Designing a minibinder against a bacterial GCN5-related N-acetyltransferase

Target sequence: MSIEYSTTRPVSGPQLADVFRRSGIRRPVDDLARMERMAHAADLMVTAWDGERLVGVARSLTDFCFCCYLSDLAVDRAYQRQGIGKRLVEMTREALSDEVMLLLLAAPTAMSYYPHIGFDKADNAWRIPRKR

Starting binder: SEREYQIEYLEKQQERLKNKLREVREALAKEAKKPGGKESDPYKTNEAGEVKIEDLLAEVEEALAELRQ

Computed backbone of the complex, before any changes:
């Protein structure tokens, strides 16, 4: 099994919805128009592929100069624990300079994962939740 | 069609990156004229961003060339 990574391979809304669903990440996967817009609107998409199958994605918004919000890090459950998530984060960081902060919000079940791949915990985050 | 979708996807990415690159280059020109010039931290920060945008844009343009053959 050979996983191929890309920063340029196009992703459709249905493909994005599928990998989100198969990963367990909570996203509006039934709203395909919104999924399509999310795929097109990202500034940096790093993807992992098993042949034609999208099995991992790191979708980010960034100005490339100061901040990068890693909005979605998702890996198909069947492909987890193989280093794919770590590689997606590494490639995201490689596409950014050292002057850019990489920020994410972890799902409660993933809080122990991110320190193992190099994140510092941020104690000063505040959010206004989206309704959906 | 799949090929038409892929081209459109990458063309939108290319346009977004070109706009970011133009903005960064404008910032570089402005910082170069300030005290400290090209040795300033703001200049160096924008220059580092310029390199990353250029690298990604080059990859997008290569992918587009392959699809348009």

Nothing here is measured experimentally: all structures and binding effects are computational predictions.

1. Should the Q6M+R16H+L56Y+V60S variant bind worse than the starting design, the current lead? Prediction: Yes, worse, so the lead stands. In the binder's first helix, His16 hydrogen-bonds to target Asp43 but gives up arginine's salt bridge there and its bonds to the backbone of target His40 and Ala42. On the second helix, Tyr56 reaches beyond target Phe64 to Thr7 and Leu44, while Met6 and Ser60 change little. Binder Lys20 also loses some packing. The losses may outweigh tyrosine's gains, though no mutation is tested alone.

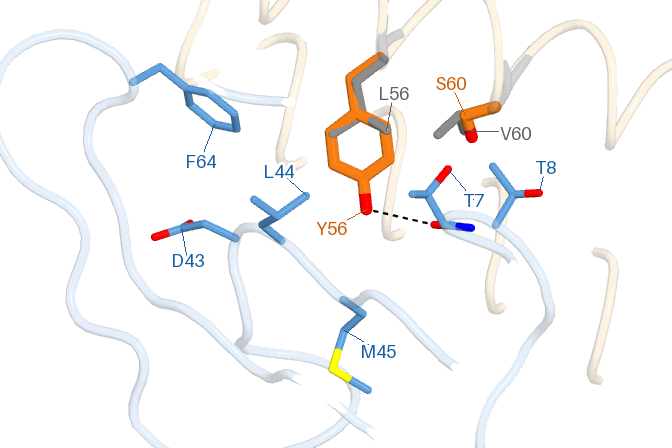
L56Y+V60S near target Thr7, Thr8, Leu44 and Phe64, with old side chains gray, new ones orange and target residues blue. Throughout, dashed lines are the polar contacts of just the one model drawn; only those that persist from model to model count as bonds in the text.

2. Does N46Y reduce the binder's hold on the target? Prediction: No, the hold becomes firmer, and this variant becomes the current lead. Asn46, on the binder's second helix, only grazes Cys65 in a target loop. Tyrosine rests against it, and a broad ring probably covers this fairly nonpolar side chain better than a small amide can.

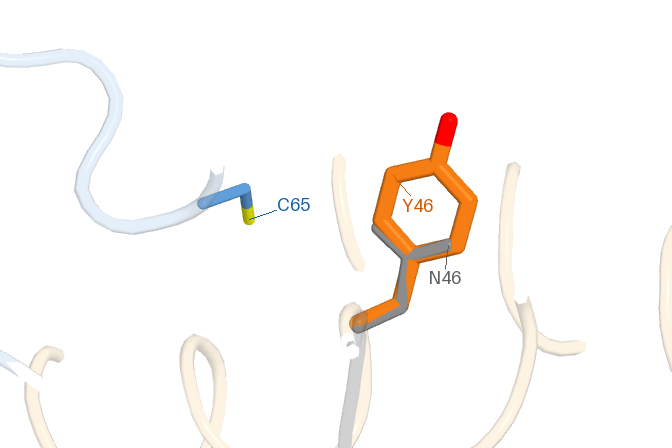
N46Y beside target Cys65.

3. What happens to affinity when Y46W is introduced? Prediction: Affinity falls, and Tyr46 stays. Tryptophan still lies against target Cys65, so the contacts do not explain the drop. Its larger double ring may simply fit less comfortably.

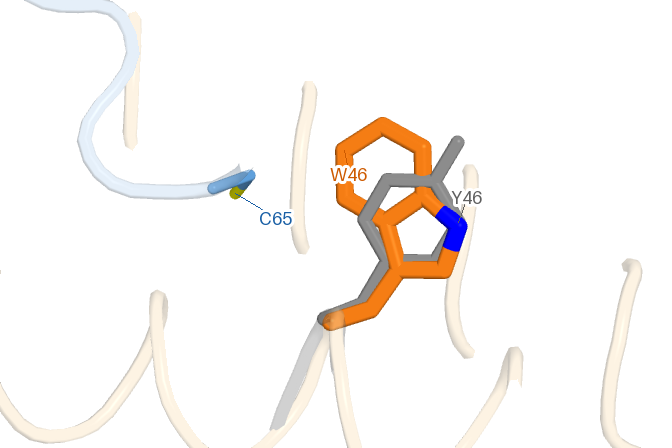
Y46W beside target Cys65.

4. Does binding rise after T45I? Prediction: No, it stays about flat, and the lead is unchanged. On the binder's second helix, isoleucine leans on target Glu99 just as threonine does, suggesting that the hydroxyl is dispensable. A new hydrogen bond from binder Gln13 to the backbone of target His40 brings no clear benefit.

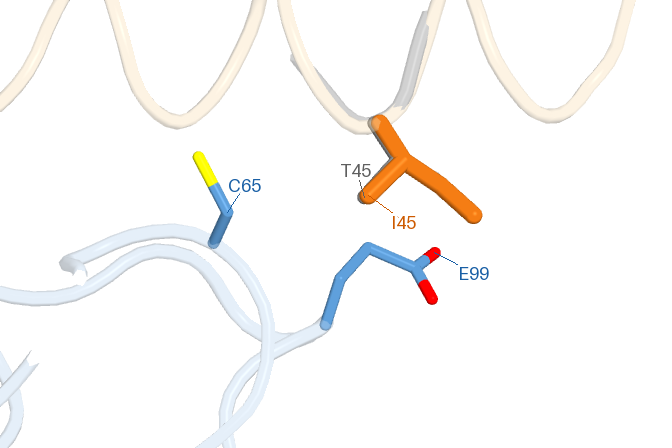
T45I near target Cys65 and Glu99.

5. Would R16Y+K20R+V24Y+T45V bind worse than the current lead? Prediction: Yes, far worse, and it is dropped. The variant cannot be placed reliably on the target, so its contacts are unknown. In the lead, binder Arg16 and Lys20 both form salt bridges with target Asp43, Val24 skims target Cys65, and Thr45 meets target Glu99. Disturbing both charged residues together is a plausible cause, but the other mutations may contribute.

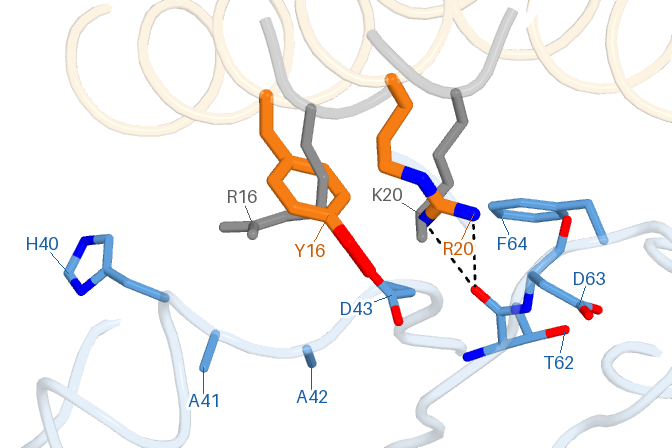
R16Y+K20R near target His40, Asp43, Thr62 and Phe64.

6. Does Y9N+Q13E+I53M+V60L loosen the binder's grip? Prediction: Yes, greatly, so the lead remains. No dependable bound arrangement emerges. In the lead, binder Tyr9 lies against target Pro10, Val11 and His40 and hydrogen-bonds to the backbone of Ala39, while binder Ile53 meets target Phe64. Binder Gln13 and Val60 are marginal. Asparagine could hardly fill the space of the Tyr9 ring, making it a suspect, though an unproven one.

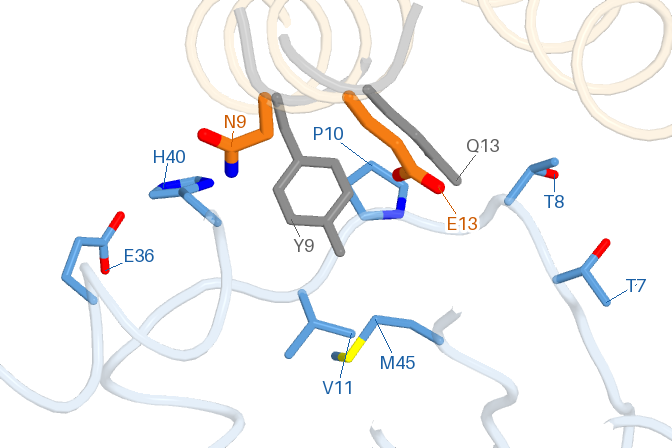
Y9N+Q13E near target Thr7, Thr8, Pro10, Val11 and His40.

7. How does affinity respond to K12Q+E23D+T45I+Y46F? Prediction: It holds about steady, and the variant is not adopted. Binder Gln12 keeps lysine's contact with target His40 and adds a hydrogen bond, while position 23 has no lasting contact either way. Binder Ile45 and Phe46 still meet target Glu99 and Cys65, respectively. Unless effects cancel, the ring at 46 matters more than its hydroxyl.

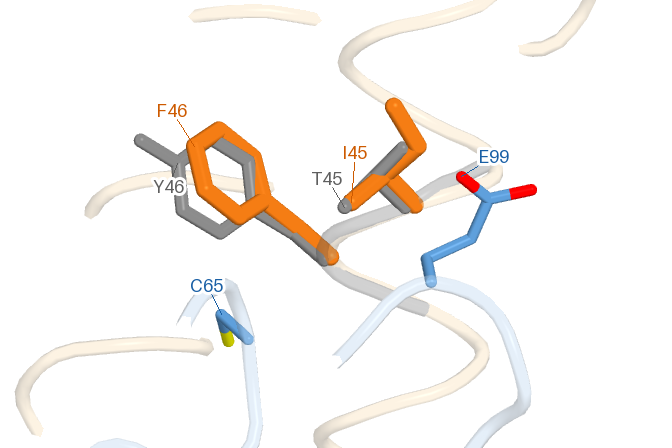
T45I+Y46F near target Cys65 and Glu99.

8. Does binding increase with Y5W+Y9A+Q13S+K20E? Prediction: No, it falls steeply, and the lead is kept. The variant has no trustworthy position on the target. In the lead, binder Tyr5 hydrogen-bonds to target Glu36, His40 and the backbone of Val11, a network tryptophan is unlikely to reproduce. Alanine removes the Tyr9 ring, serine shortens the peripheral Gln13, and Glu20 would face target Asp43 with a like charge. The blame cannot be divided among them.

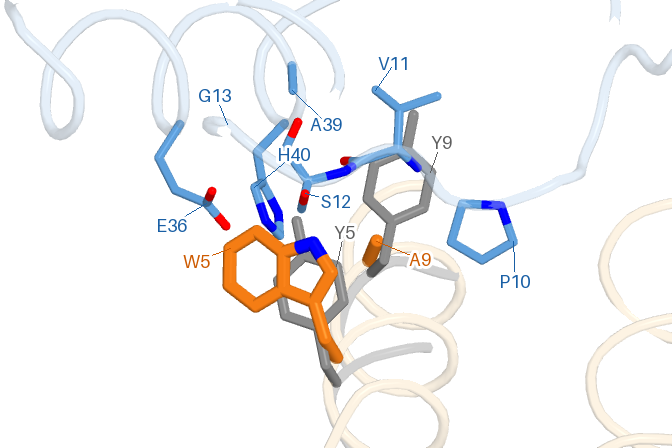
Y5W+Y9A near target Pro10, Val11, Glu36 and His40, with the variant laid onto the earlier design's pose.

9. Is K12Y+K20L+Y46L+E59D expected to bind less well than the current lead? Prediction: Yes, less well, and it is set aside. Binder Tyr12 gains a hydrogen bond to target Arg37. However, Leu20 keeps only the contact with target Phe64, losing lysine's salt bridge to Asp43 and its bond to the Thr62 backbone. Leu46 scarcely reaches target Cys65, and the shorter Asp59 loses the hydrogen bond to target Thr7. These losses together probably exceed the gain.

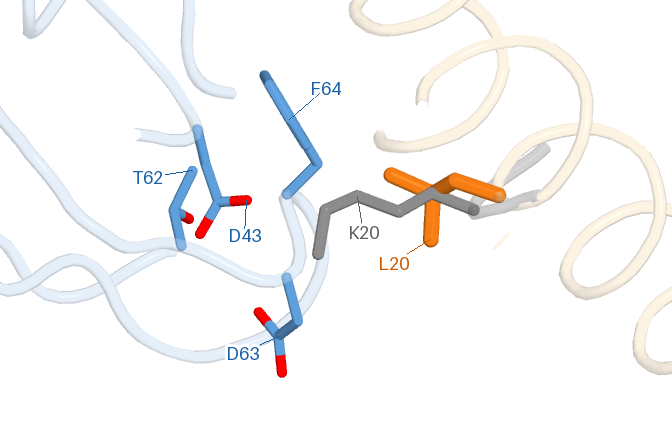
K20L near target Asp43, Thr62 and Phe64.

10. Does K52Y weaken the hold on the target? Prediction: Yes, the hold is reduced, so Lys52 stays. From the binder's second helix, both side chains lie along target Ala95, Leu96 and Ser97, but only lysine hydrogen-bonds to the backbone of Glu94. That residue is near the end of a target helix, where exposed carbonyls tend to welcome a positive amine. Losing this bond, along with the one from binder Tyr9 to target Ala39, may explain the decline.

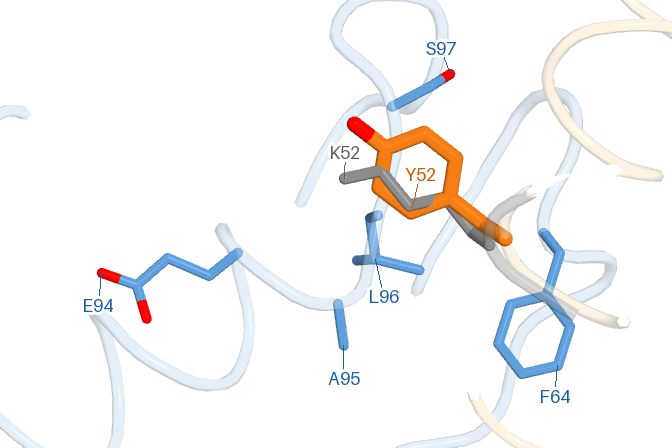
K52Y near target Glu94, Ala95, Leu96 and Ser97.

11. What does K12Q+R16K+T45I+D55K do to affinity? Prediction: Affinity rises, and this variant becomes the current lead. Binder Lys16 gives up arginine's salt bridge with target Asp43 and hydrogen-bonds to the backbone of His40, Ala41 and Ala42, where a compact amine may fit well. Binder Gln12 and Gln13 also bond to target His40, Ile45 stays against target Glu99, and position 55 has no persistent contact. T45I alone and K12Q in another combination make no clear difference, which hints at R16K or D55K, but neither is isolated.

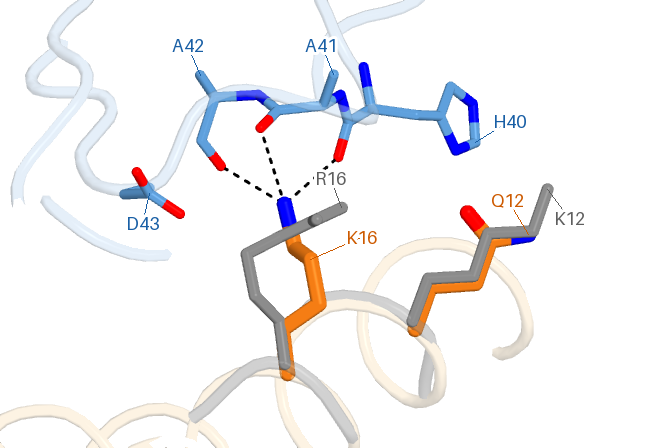
R16K+K12Q near target His40, Ala41, Ala42 and Asp43.

12. Does Q6S raise binding? Prediction: No, it stays roughly level, and Gln6 is retained. Near the start of the binder's first helix, serine touches target Pro10 as glutamine does, so this contact apparently does not need a long side chain.

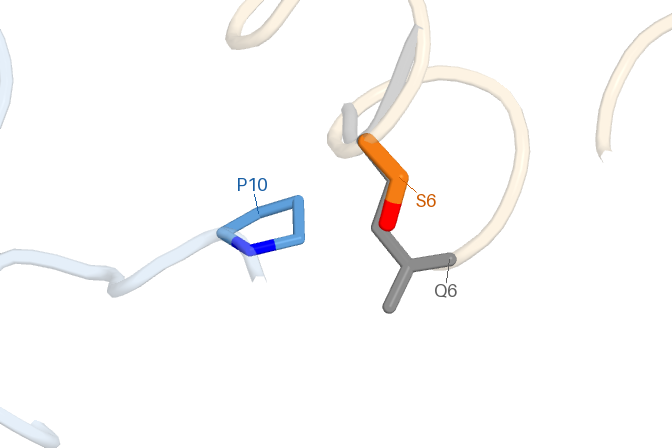
Q6S beside target Pro10.

13. Should the G49N variant bind worse than the current lead? Prediction: Yes, much worse, so Gly49 stays. This glycine on the binder's second helix just brushes target Phe64 and Cys65. Asparagine presses against Cys65 and hydrogen-bonds to target Ser97, but binder Tyr46 loses Cys65 and binder Lys20 loses its salt bridge to target Asp43. Glycine probably allows a close approach that the added side chain obstructs.

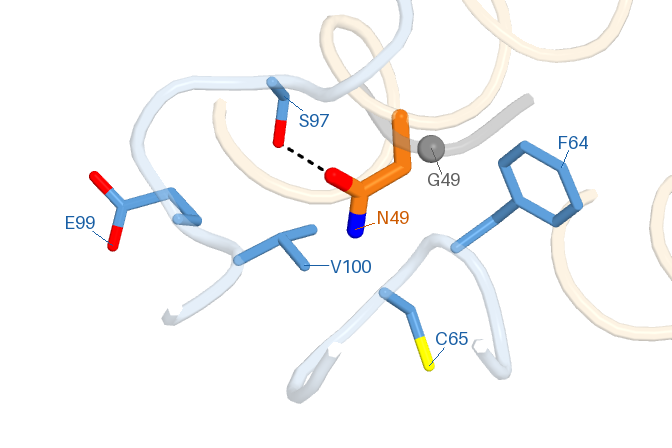
G49N near target Phe64, Cys65, Ser97 and Glu99.

14. Does Q12E lessen the binder's hold? Prediction: No, the hold is essentially unaffected, and the lead keeps Gln12. Glutamate preserves the hydrogen bond to target His40 and also rests against it. Both side chains can accept a hydrogen bond, and the added charge seems to matter little.

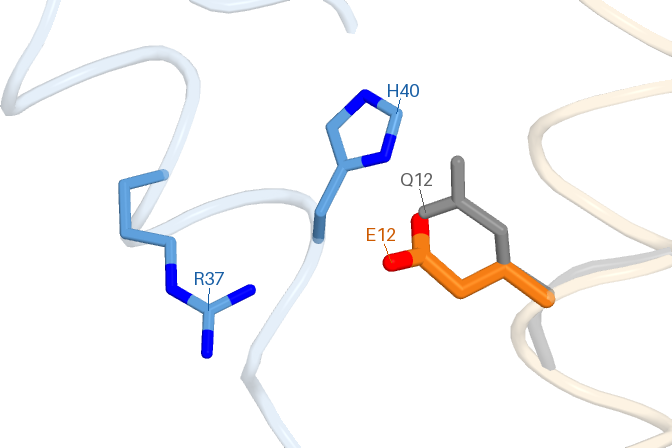
Q12E near target Arg37 and His40.

15. Where does affinity go with I53N? Prediction: It drops sharply, and Ile53 stays. Asparagine still touches target Phe64, but a polar amide is a poor substitute for a branched hydrocarbon against an aromatic ring. It may also unsettle the binder's second helix. Elsewhere, binder Leu10 loses contact with target Thr8.

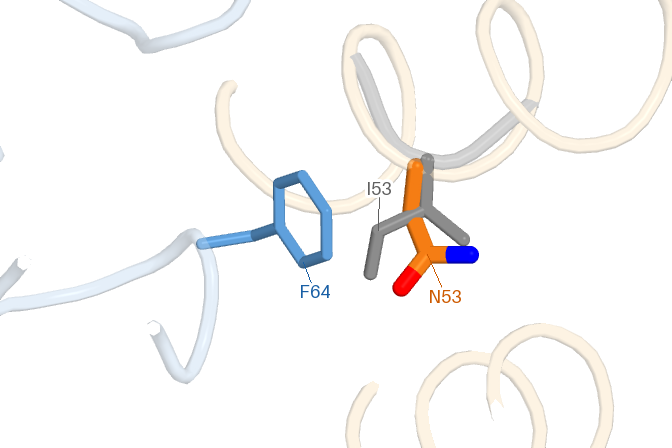
I53N beside target Phe64.

16. Does binding go up after L17F+Y46L+K52R+V60Y? Prediction: No, it falls a long way, leaving the lead in place. Binder Phe17 adds contact with target Asp43 alongside Phe64, Tyr60 settles against target Thr8, and Leu46 still meets target Cys65. Yet Arg52, despite its charge, lacks lysine's bond to the backbone of target Glu94. Binder Lys16 and Lys20 lose backbone bonds to target Ala41 and Thr62, respectively. The extra bulk may displace these polar contacts, though no single mutation can be blamed.

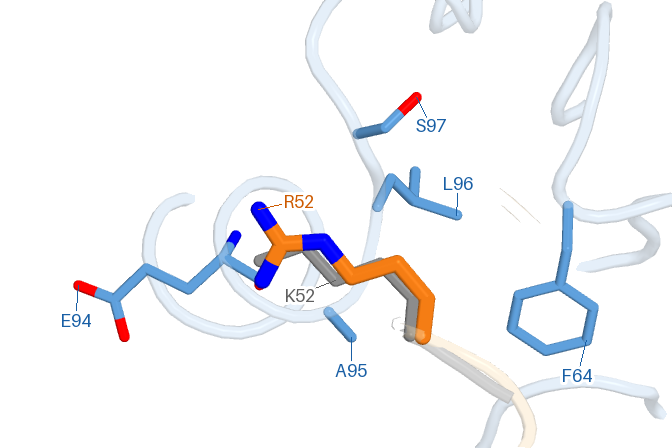
K52R near target Glu94, Ala95, Leu96 and Ser97.

17. Would K20E+I45T+Y46R+A48L be a weaker binder than the current lead? Prediction: Yes, far weaker, and it is discarded. Binder Glu20 loses the salt bridge to target Asp43, which would now repel it, and the bond to the Thr62 backbone. Arg46 hardly reaches target Cys65. Binder Thr45 gains a hydrogen bond to target Glu99, and Leu48 contacts target Ser97 and Glu99, but these additions apparently cannot offset the losses.

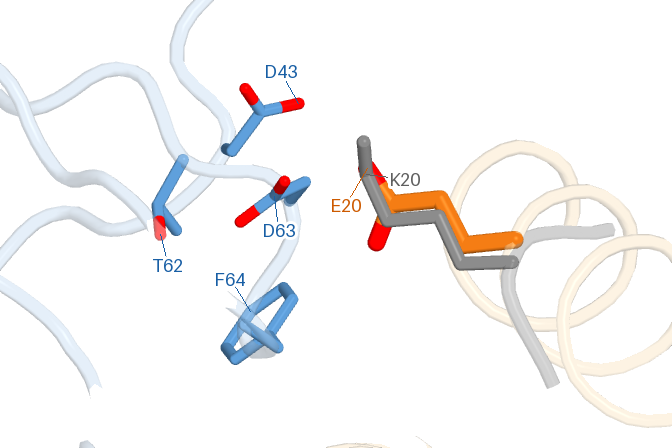
K20E near target Asp43, Thr62 and Phe64.

The best design overall is variant 11, which carries K12Q+R16K+T45I+N46Y+D55K relative to the start. It is predicted to bind better than the starting design, with a confidently modelled interface.

Final binder: SEREYQIEYLEQQQEKLKNKLREVREALAKEAKKPGGKESDPYKIYEAGEVKIEKLLAEVEEALAELRQ

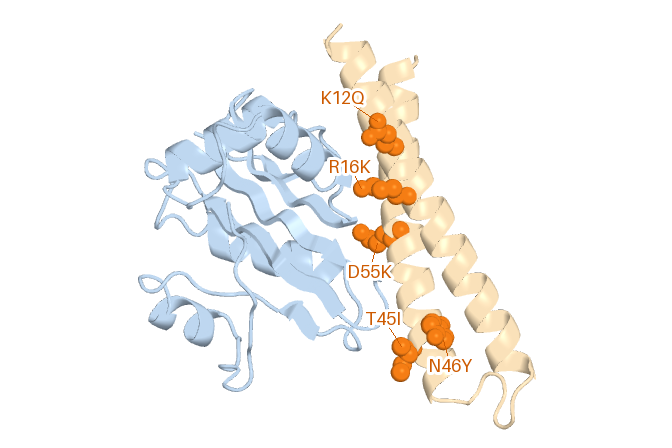
The final complex, with the target pale blue, the binder pale orange and side chains that differ from the start as orange spheres.

What does this target want from a binder? On the binder's first helix, the predictions favor keeping Tyr5 and Tyr9 against the target surface around Pro10, Glu36 and His40, although these are changed only alongside other mutations. They also favor Lys16 bonding to the target backbone from His40 to Ala42, and Lys20 pairing with target Asp43. Every variant that replaces Lys20 fares worse, again always in combination.

Around target Phe64, the predictions favor the nonpolar group of binder Leu17, Ile53 and Leu56, with the clearest evidence for Ile53. The binder's second helix does best with a single aromatic ring at 46 against target Cys65, glycine at 49, and lysine at 52 reaching the backbone of target Glu94. Binder positions 6, 12 and 45 appear more forgiving. The predictions argue against tryptophan at 46, asparagine at 49 or 53, tyrosine at 52 and an acid at 20, and against adding contacts at the expense of the lysines' existing bonds.